Interviewer: The target is a LuxR family transcriptional regulator from Cohnella, possibly just one domain: MTKVVREGIAMEKWITDLFEKFGLTNRELEVATLIIVKGYSNKELAEILHISEKTVKNHVANFFAKMNIGNIRQLMALCMASLASDASRRSA

The starting design is an 85-residue minibinder: MTEREKKIKELEKILAKNIAQLEKNKGKIKPSDVEVLKVLQEMFKREIDKLFTEPDPKKAAKNIETLFKQLDYLAKVMIALMKAN

Structure prediction before any mutation:
């Protein structure tokens, strides 16, 4: 499970840094990373992780709640803000 | 073309320009940041494509407005990453 996330993570330090402060479970982190990096649908995630689509939807709802977001566009905003923050630190 | 379809086509054109600009400038950006920008561009593509089938016109209009603002911000982030490298 976590192996798939770790193997897909060459750029994923920014992902782990972003998510670390929100207290995601290992399963929630795995689902979030696959959505962001691979763009898998709930059906594709269910097949890859060998769980139901309903269980995938629950993992998505749970990590959204922990991050205090309601949709993918708000997740995208968090990703962009993280990049902007890192750029500012390096330019300083 | 409907007003929604016109706005979706505008979003697609802006995203296409953002993609082309990244390809032109990726040598000025740290390689790991280029990969994150590409992931974000793919997320934008998927969110724009969802607008074609959104049944709630108020939700579609709000999402379109948000995506215009977010694409503008993405372009600014790319410039900041070039300056930081």
């Amino acid at each position: 499970m976590t192996k798939v996330v770790r193997e897909g993570i060459a750029m994923e330090k920014w992902i782990t840094d972003l998510f670390e402060k929100f207290g995601l479970t290992n399963r929630e982190l795995e689902v979030a990373t696959l959505i962001i990096v691979k763009g898998y649908s709930n059906k594709e995630l269910a097949e890859i992780l060998h769980i139901s689509e309903k269980t995938v939807k629950n993992h998505v709802a749970n990590f959204f709640a922990k991050m205090n977001i309601g949709n993918i566009r708000q997740l995208m905003a968090l990703c962009m803000a993280s990049l902007a923050s890192d750029a500012s630190r390096r330019s300083a | 073309m409907t007003e929604r379809e016109k706005k979706i086509k505008e979003l697609e054109k802006i995203l296409a320009k953002n993609i082309a600009q990244l390809e032109k400038n990726k040598g000025k950006i740290k390689p790991s940041d280029v990969e994150v920008l590409k992931v974000l561009q793919e997320m934008f593509k998927r969110e724009i494509d969802k607008l074609f089938t959104e049944p709630d016109p108020k939700k579609a209009a709000k999402n379109i407005e948000t995506l215009f603002k977010q694409l503008d911000y993405l372009a600014k982030v790319m410039i900041a990453l070039m300056k930081a490298n």

How does it sit?

Designer: All structures and outcomes here are computed, not measured. The binder's second helix lays V36, V39, L40, M43 and F44 across a hydrophobic patch that includes target I36, M76, M80 and L83. Its third helix runs from target R73 past M80 to A87. Binder E47, N63 and Q70 make polar contacts with target R73, while binder D33 pairs with target R90.

Interviewer: Does S32I+L81M+K83N weaken the interaction?

Designer: Yes, severely, in the prediction. Binder L81 originally rests on target A87, while binder S32 and K83 only graze the target. The variant cannot be placed reliably, so contacts don't explain the loss.

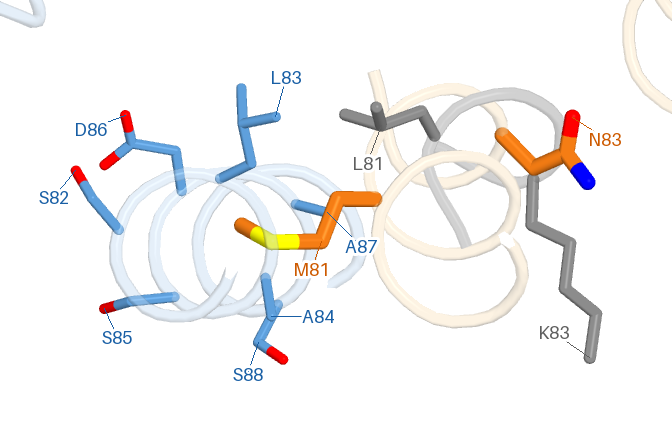
L81M and K83N are overlaid on the earlier pose near target L83, A84 and A87, with old side chains gray, new ones orange and target residues blue. Throughout, dashed lines are the polar contacts of just the one model drawn; a bond that most other predictions lack is treated as absent in the text.

Interviewer: Is D33A+L40F+K50R an improvement or a regression?

Designer: Neither; predicted binding is on par, so the starting design stays. Alanine gives up the salt bridge to target R90, while phenylalanine keeps target M76 and M80 and adds C79. Binder position 50 makes no lasting contact either way. Gains and losses may cancel.

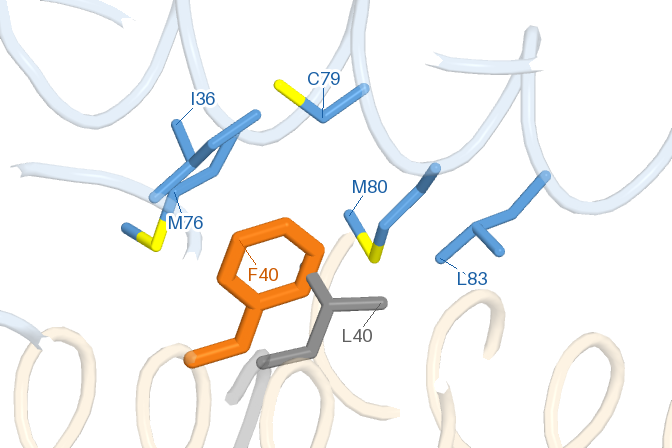
L40F is shown with target M76, C79 and M80.

Interviewer: In which direction does E42L+M43F+L81H push binding?

Designer: Sharply downward, as modelled, with no dependable pose. Binder M43 lies against target I36 and M76, where a rigid ring may fit less easily than flexible methionine. Histidine also brings polarity to the contact with target A87.

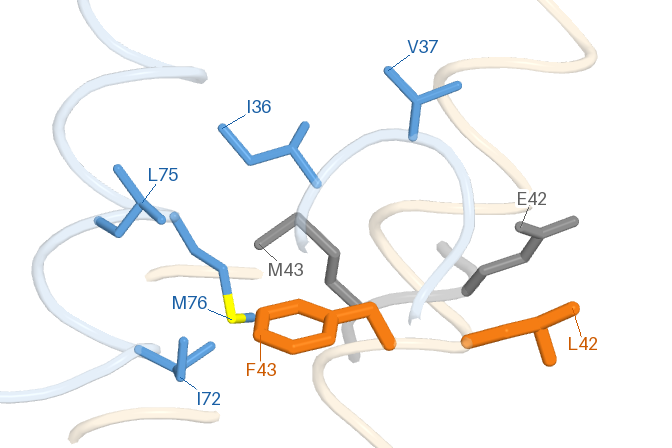
M43F and E42L are overlaid on the earlier pose near target I36, I72 and M76.

Interviewer: Should N63V+L67Y+K83L be considered a gain-of-binding variant?

Designer: No, it is predicted to lose heavily, and its placement is uncertain. Binder N63 and L67 both lie against target R73. Valine cannot make asparagine's hydrogen bond, and tyrosine may crowd the arginine.

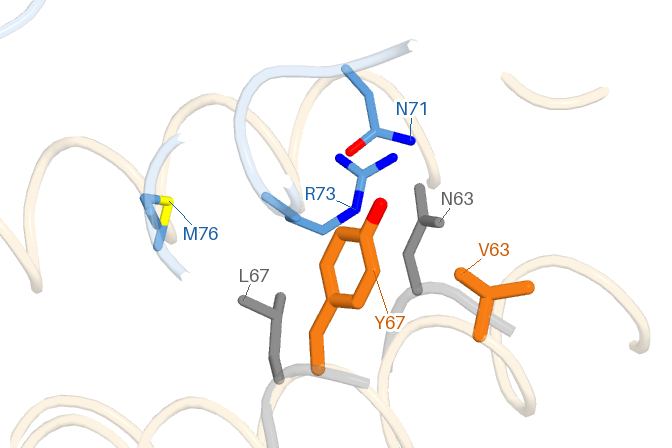
L67Y and N63V are overlaid on the earlier pose near target N71, R73 and M76.

Interviewer: Does R46Y+N63Q+V77Y lose affinity?

Designer: Yes, predicted affinity falls steeply, and no clear pose emerges. Binder R46 and N63 originally hydrogen-bond to the target's I35 backbone and R73 respectively, and binder V77 meets target L83. Disturbed bonds or added bulk could be responsible.

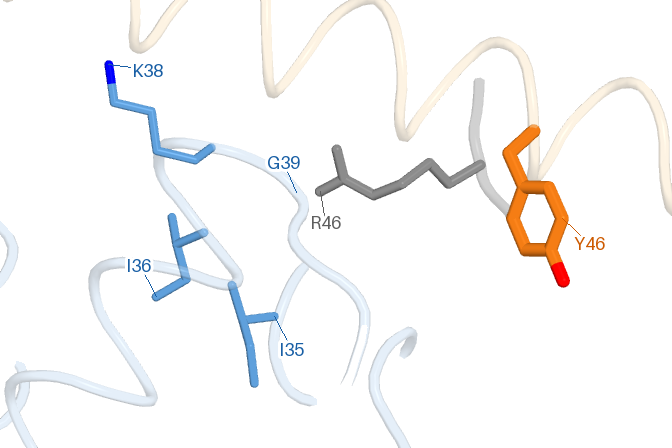
R46Y is shown with target I35, I36, K38 and G39.

Interviewer: Characterise the effect of K30R+Y73F+M78Q.

Designer: Favourable: computed binding improves, and this becomes the working design. In the binder's loop, arginine forms a salt bridge with target D86 and leans on target R90, despite their shared charge. Binder F73 keeps target M80 without the hydroxyl, and position 78 stays out of steady contact. The arginine plausibly helps, but its effect isn't isolated.

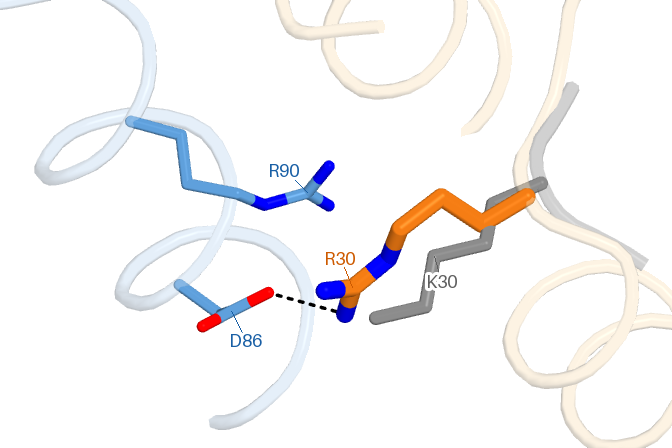
K30R is shown with target D86 and R90.

Interviewer: Does E35Y+V77W+A84W weaken the interaction?

Designer: Yes, the modelled interaction is far weaker, and the binder sits differently. Its position 77 moves from target L83 to M76, and position 84 from target A87 and R90 to I72. The tyrosine finds no stable partner. The tryptophans may be too large for the original arrangement.

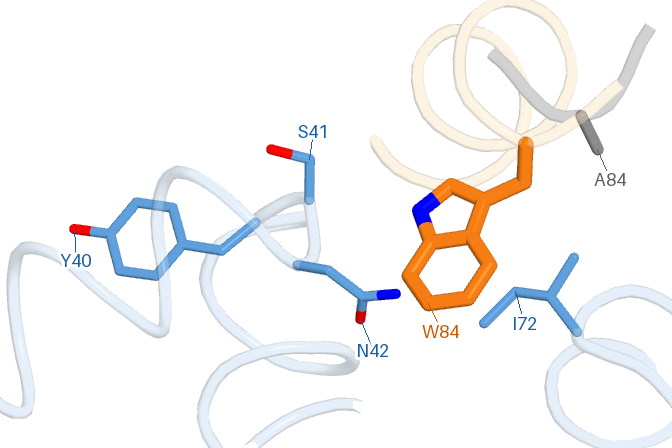
A84W is shown near target Y40, S41 and I72, with the old binder overlaid on the new pose.

Interviewer: Is V39I+L40F+F44L an improvement or a regression over the working design?

Designer: A predicted regression. Isoleucine reaches beyond target I36 to V37, K38 and G39, and binder position 40 keeps its partners. But binder L44 loses target M80, and binder R30 loses its bridge to target D86. The added packing apparently doesn't compensate.

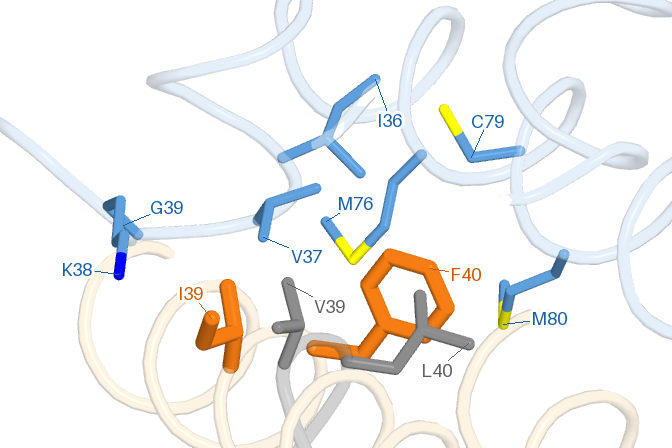
V39I and L40F are shown with target I36, V37, M76 and M80.

Interviewer: Which way does R46E+L67S+Q70I push binding?

Designer: Far downward in the prediction, without a trustworthy pose. The replacements remove side chains that hydrogen-bond to the target backbone at I36 and R73, and shrink the leucine beside target R73. Any of these could matter.

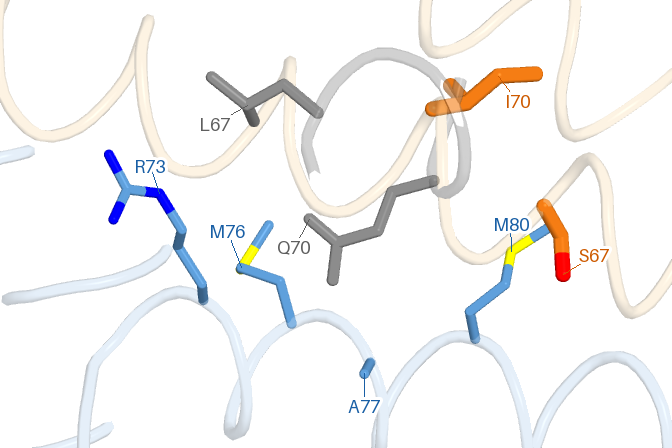
Q70I and L67S are shown with target R73, A77 and M80.

Interviewer: Does F44L+A80F+K83H count as a gain-of-binding variant?

Designer: No, it shows a large computed loss. Binder F80 settles against target A87 and histidine still only brushes target S91, but binder L44 again loses target M80. That repetition suggests the ring at 44 matters, although the contacts don't explain so large a drop.

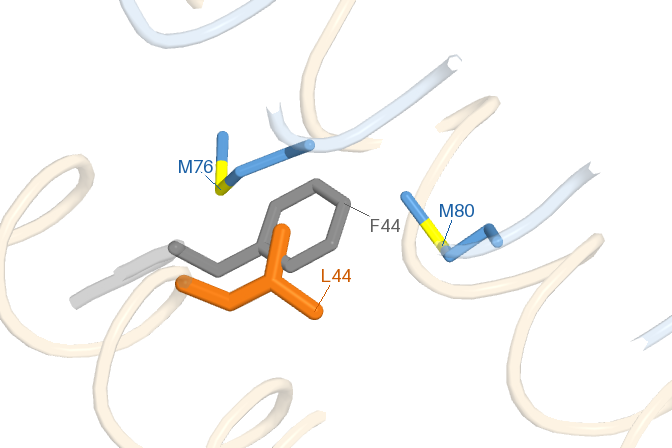
F44L is shown with target M76 and M80.

Interviewer: Does E35K+N63Q+L74R lose affinity?

Designer: Yes, expected affinity drops greatly, and the pose is unresolved. Binder L74 touches target M80, so arginine would put a charge in hydrophobic surroundings. The longer glutamine might also misalign the hydrogen bond to target R73.

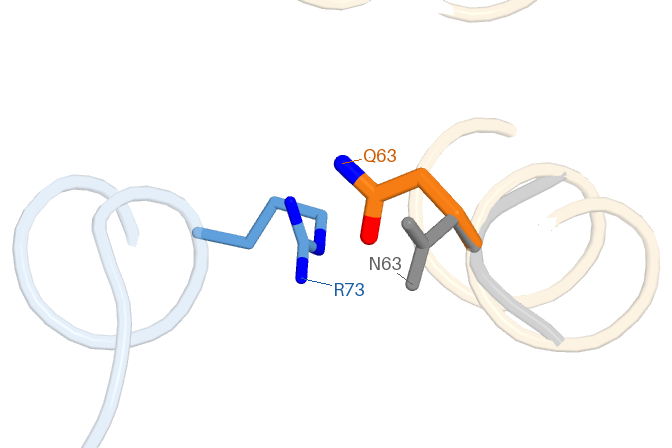
N63Q is overlaid on the earlier pose beside target R73.

Interviewer: How would you characterise R30L+E35A+A75G?

Designer: Unfavourable: predicted binding suffers. Leucine cannot form the salt bridge to target D86 and only skims target R90, which binder A84 also loses. Alanine at 35 drops a faint contact with target M11. Glycine makes no steady contact, but could loosen the binder's third helix.

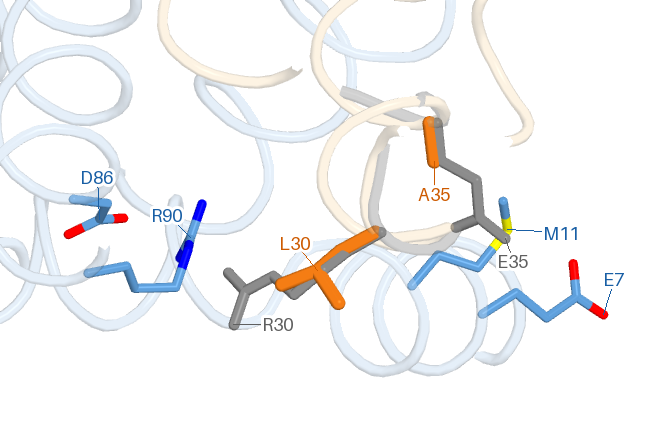
R30L and E35A are shown with target M11, D86 and R90.

Interviewer: Does E35G+E47D+L67N weaken the interaction?

Designer: Yes, drastically, as computed, leaving no reliable placement. Binder E47 forms a salt bridge with target R73 and lies along target I72 and M76. Aspartate keeps the charge but may lack the reach, while asparagine replaces a hydrophobic neighbour of that same arginine.

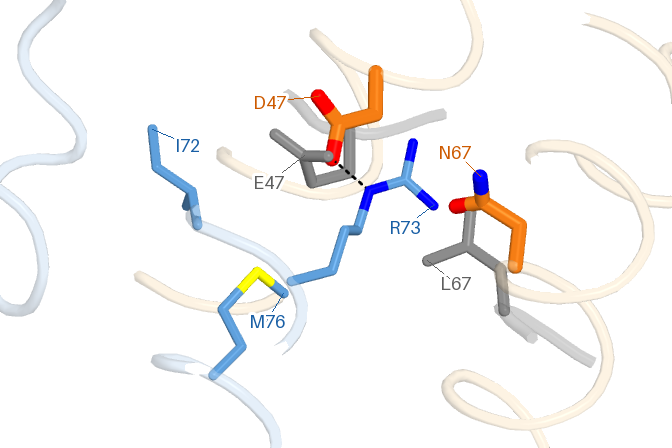
E47D and L67N are shown with target I72, R73 and M76.

Interviewer: For binding, is V39E+L40V+V77A a step forward or back?

Designer: A long step back in the prediction, with no convincing pose. Glutamate brings charge beside target I36, while the smaller valine and alanine probably cover less of target M76, C79, M80 and L83.

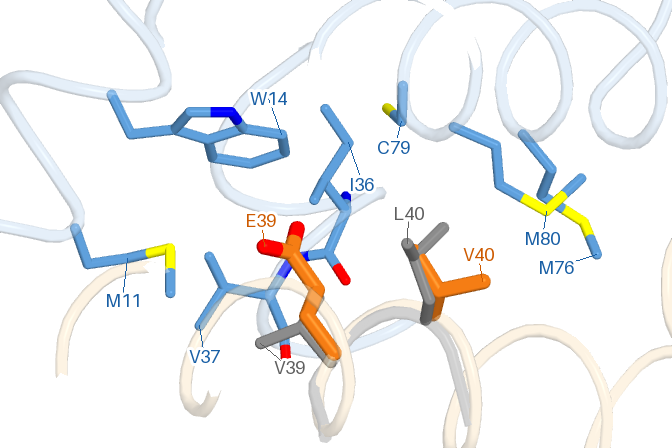
L40V and V39E are overlaid on the earlier pose near target I36, M76 and M80.

Interviewer: In which direction does E42K+F52Y+Q70L push binding?

Designer: Upward, as modelled, and this becomes the working design. Leucine gives up glutamine's hydrogen bond to the target R73 backbone but nestles against target R73, A77 and M80. Lysine lightly touches target K38, G39 and E44, and tyrosine has no lasting contact. Better hydrophobic packing is a plausible cause, though not isolated. Binder R30 loses its bridge to target D86, so that pairing seems dispensable.

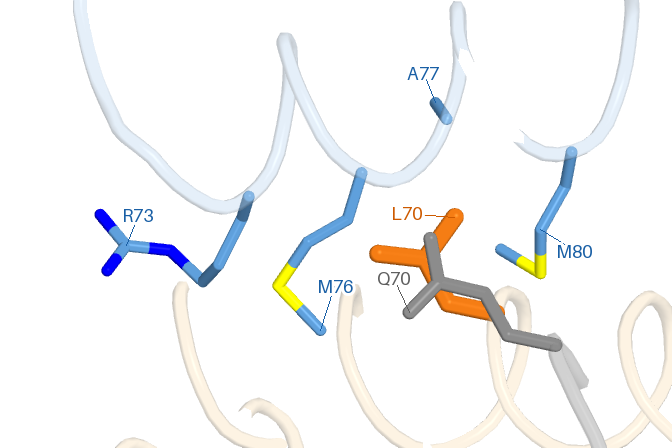
Q70L is shown with target R73, A77 and M80.

Interviewer: Should R30M+D33H+V36L be considered a gain-of-binding variant?

Designer: No, a large loss is predicted. The salt bridges from binder R30 to target E12 and from binder D33 to target R90 both disappear. Histidine instead hydrogen-bonds to target D86 and touches target L83, while leucine keeps target W14 and L83. Since the variant containing D33A holds level, losing the bridge to R90 is unlikely to be the whole explanation.

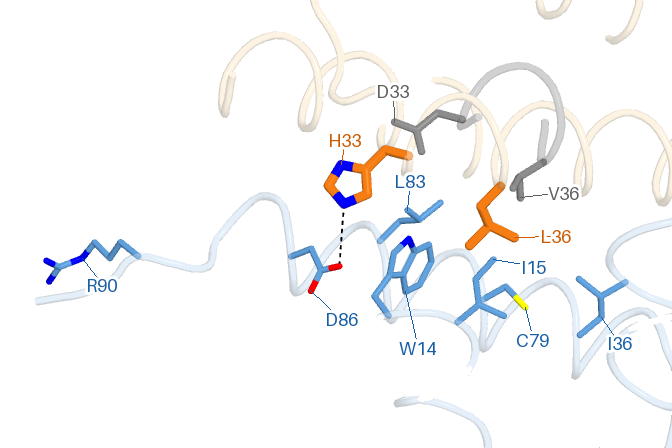
V36L and D33H are shown with target W14, L83, D86 and R90.

Interviewer: Which design comes out best overall?

Designer: The one carrying K30R+Y73F+M78Q and E42K+F52Y+Q70L. It is predicted to bind far better than the start, with a confidently modelled interface: MTEREKKIKELEKILAKNIAQLEKNKGKIRPSDVEVLKVLQKMFKREIDKLYTEPDPKKAAKNIETLFKLLDFLAKVQIALMKAN

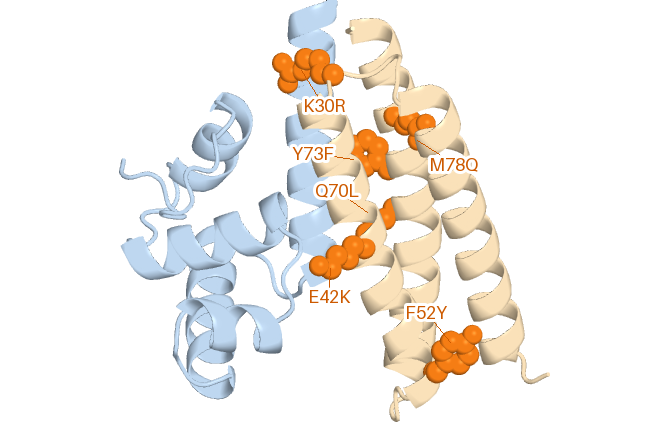
The final complex is shown with the target pale blue, the binder pale orange and side chains that differ from the start as orange spheres.

Interviewer: What does this target want from a binder?

Designer: The predictions favour hydrophobic cover for target M76 and M80, supplied by binder L40, M43, F44, L70, F73 and L74. Alongside, they favour modest side chains: binder V39 at target I36, V36 and V77 at target L83, and L81 and A84 at target A87.

Around target R73, they favour a long acidic side chain at binder 47, a hydrogen-bonding asparagine at 63 and leucine at 67. At the edge, they favour arginine at binder 30, within reach of target E12 or D86.

They disfavour variants that shrink binder F44 or L67, put charge at 39 or 74, or place large rings at 77 and 84. Because the replacements always come in groups, each of these preferences remains an inference.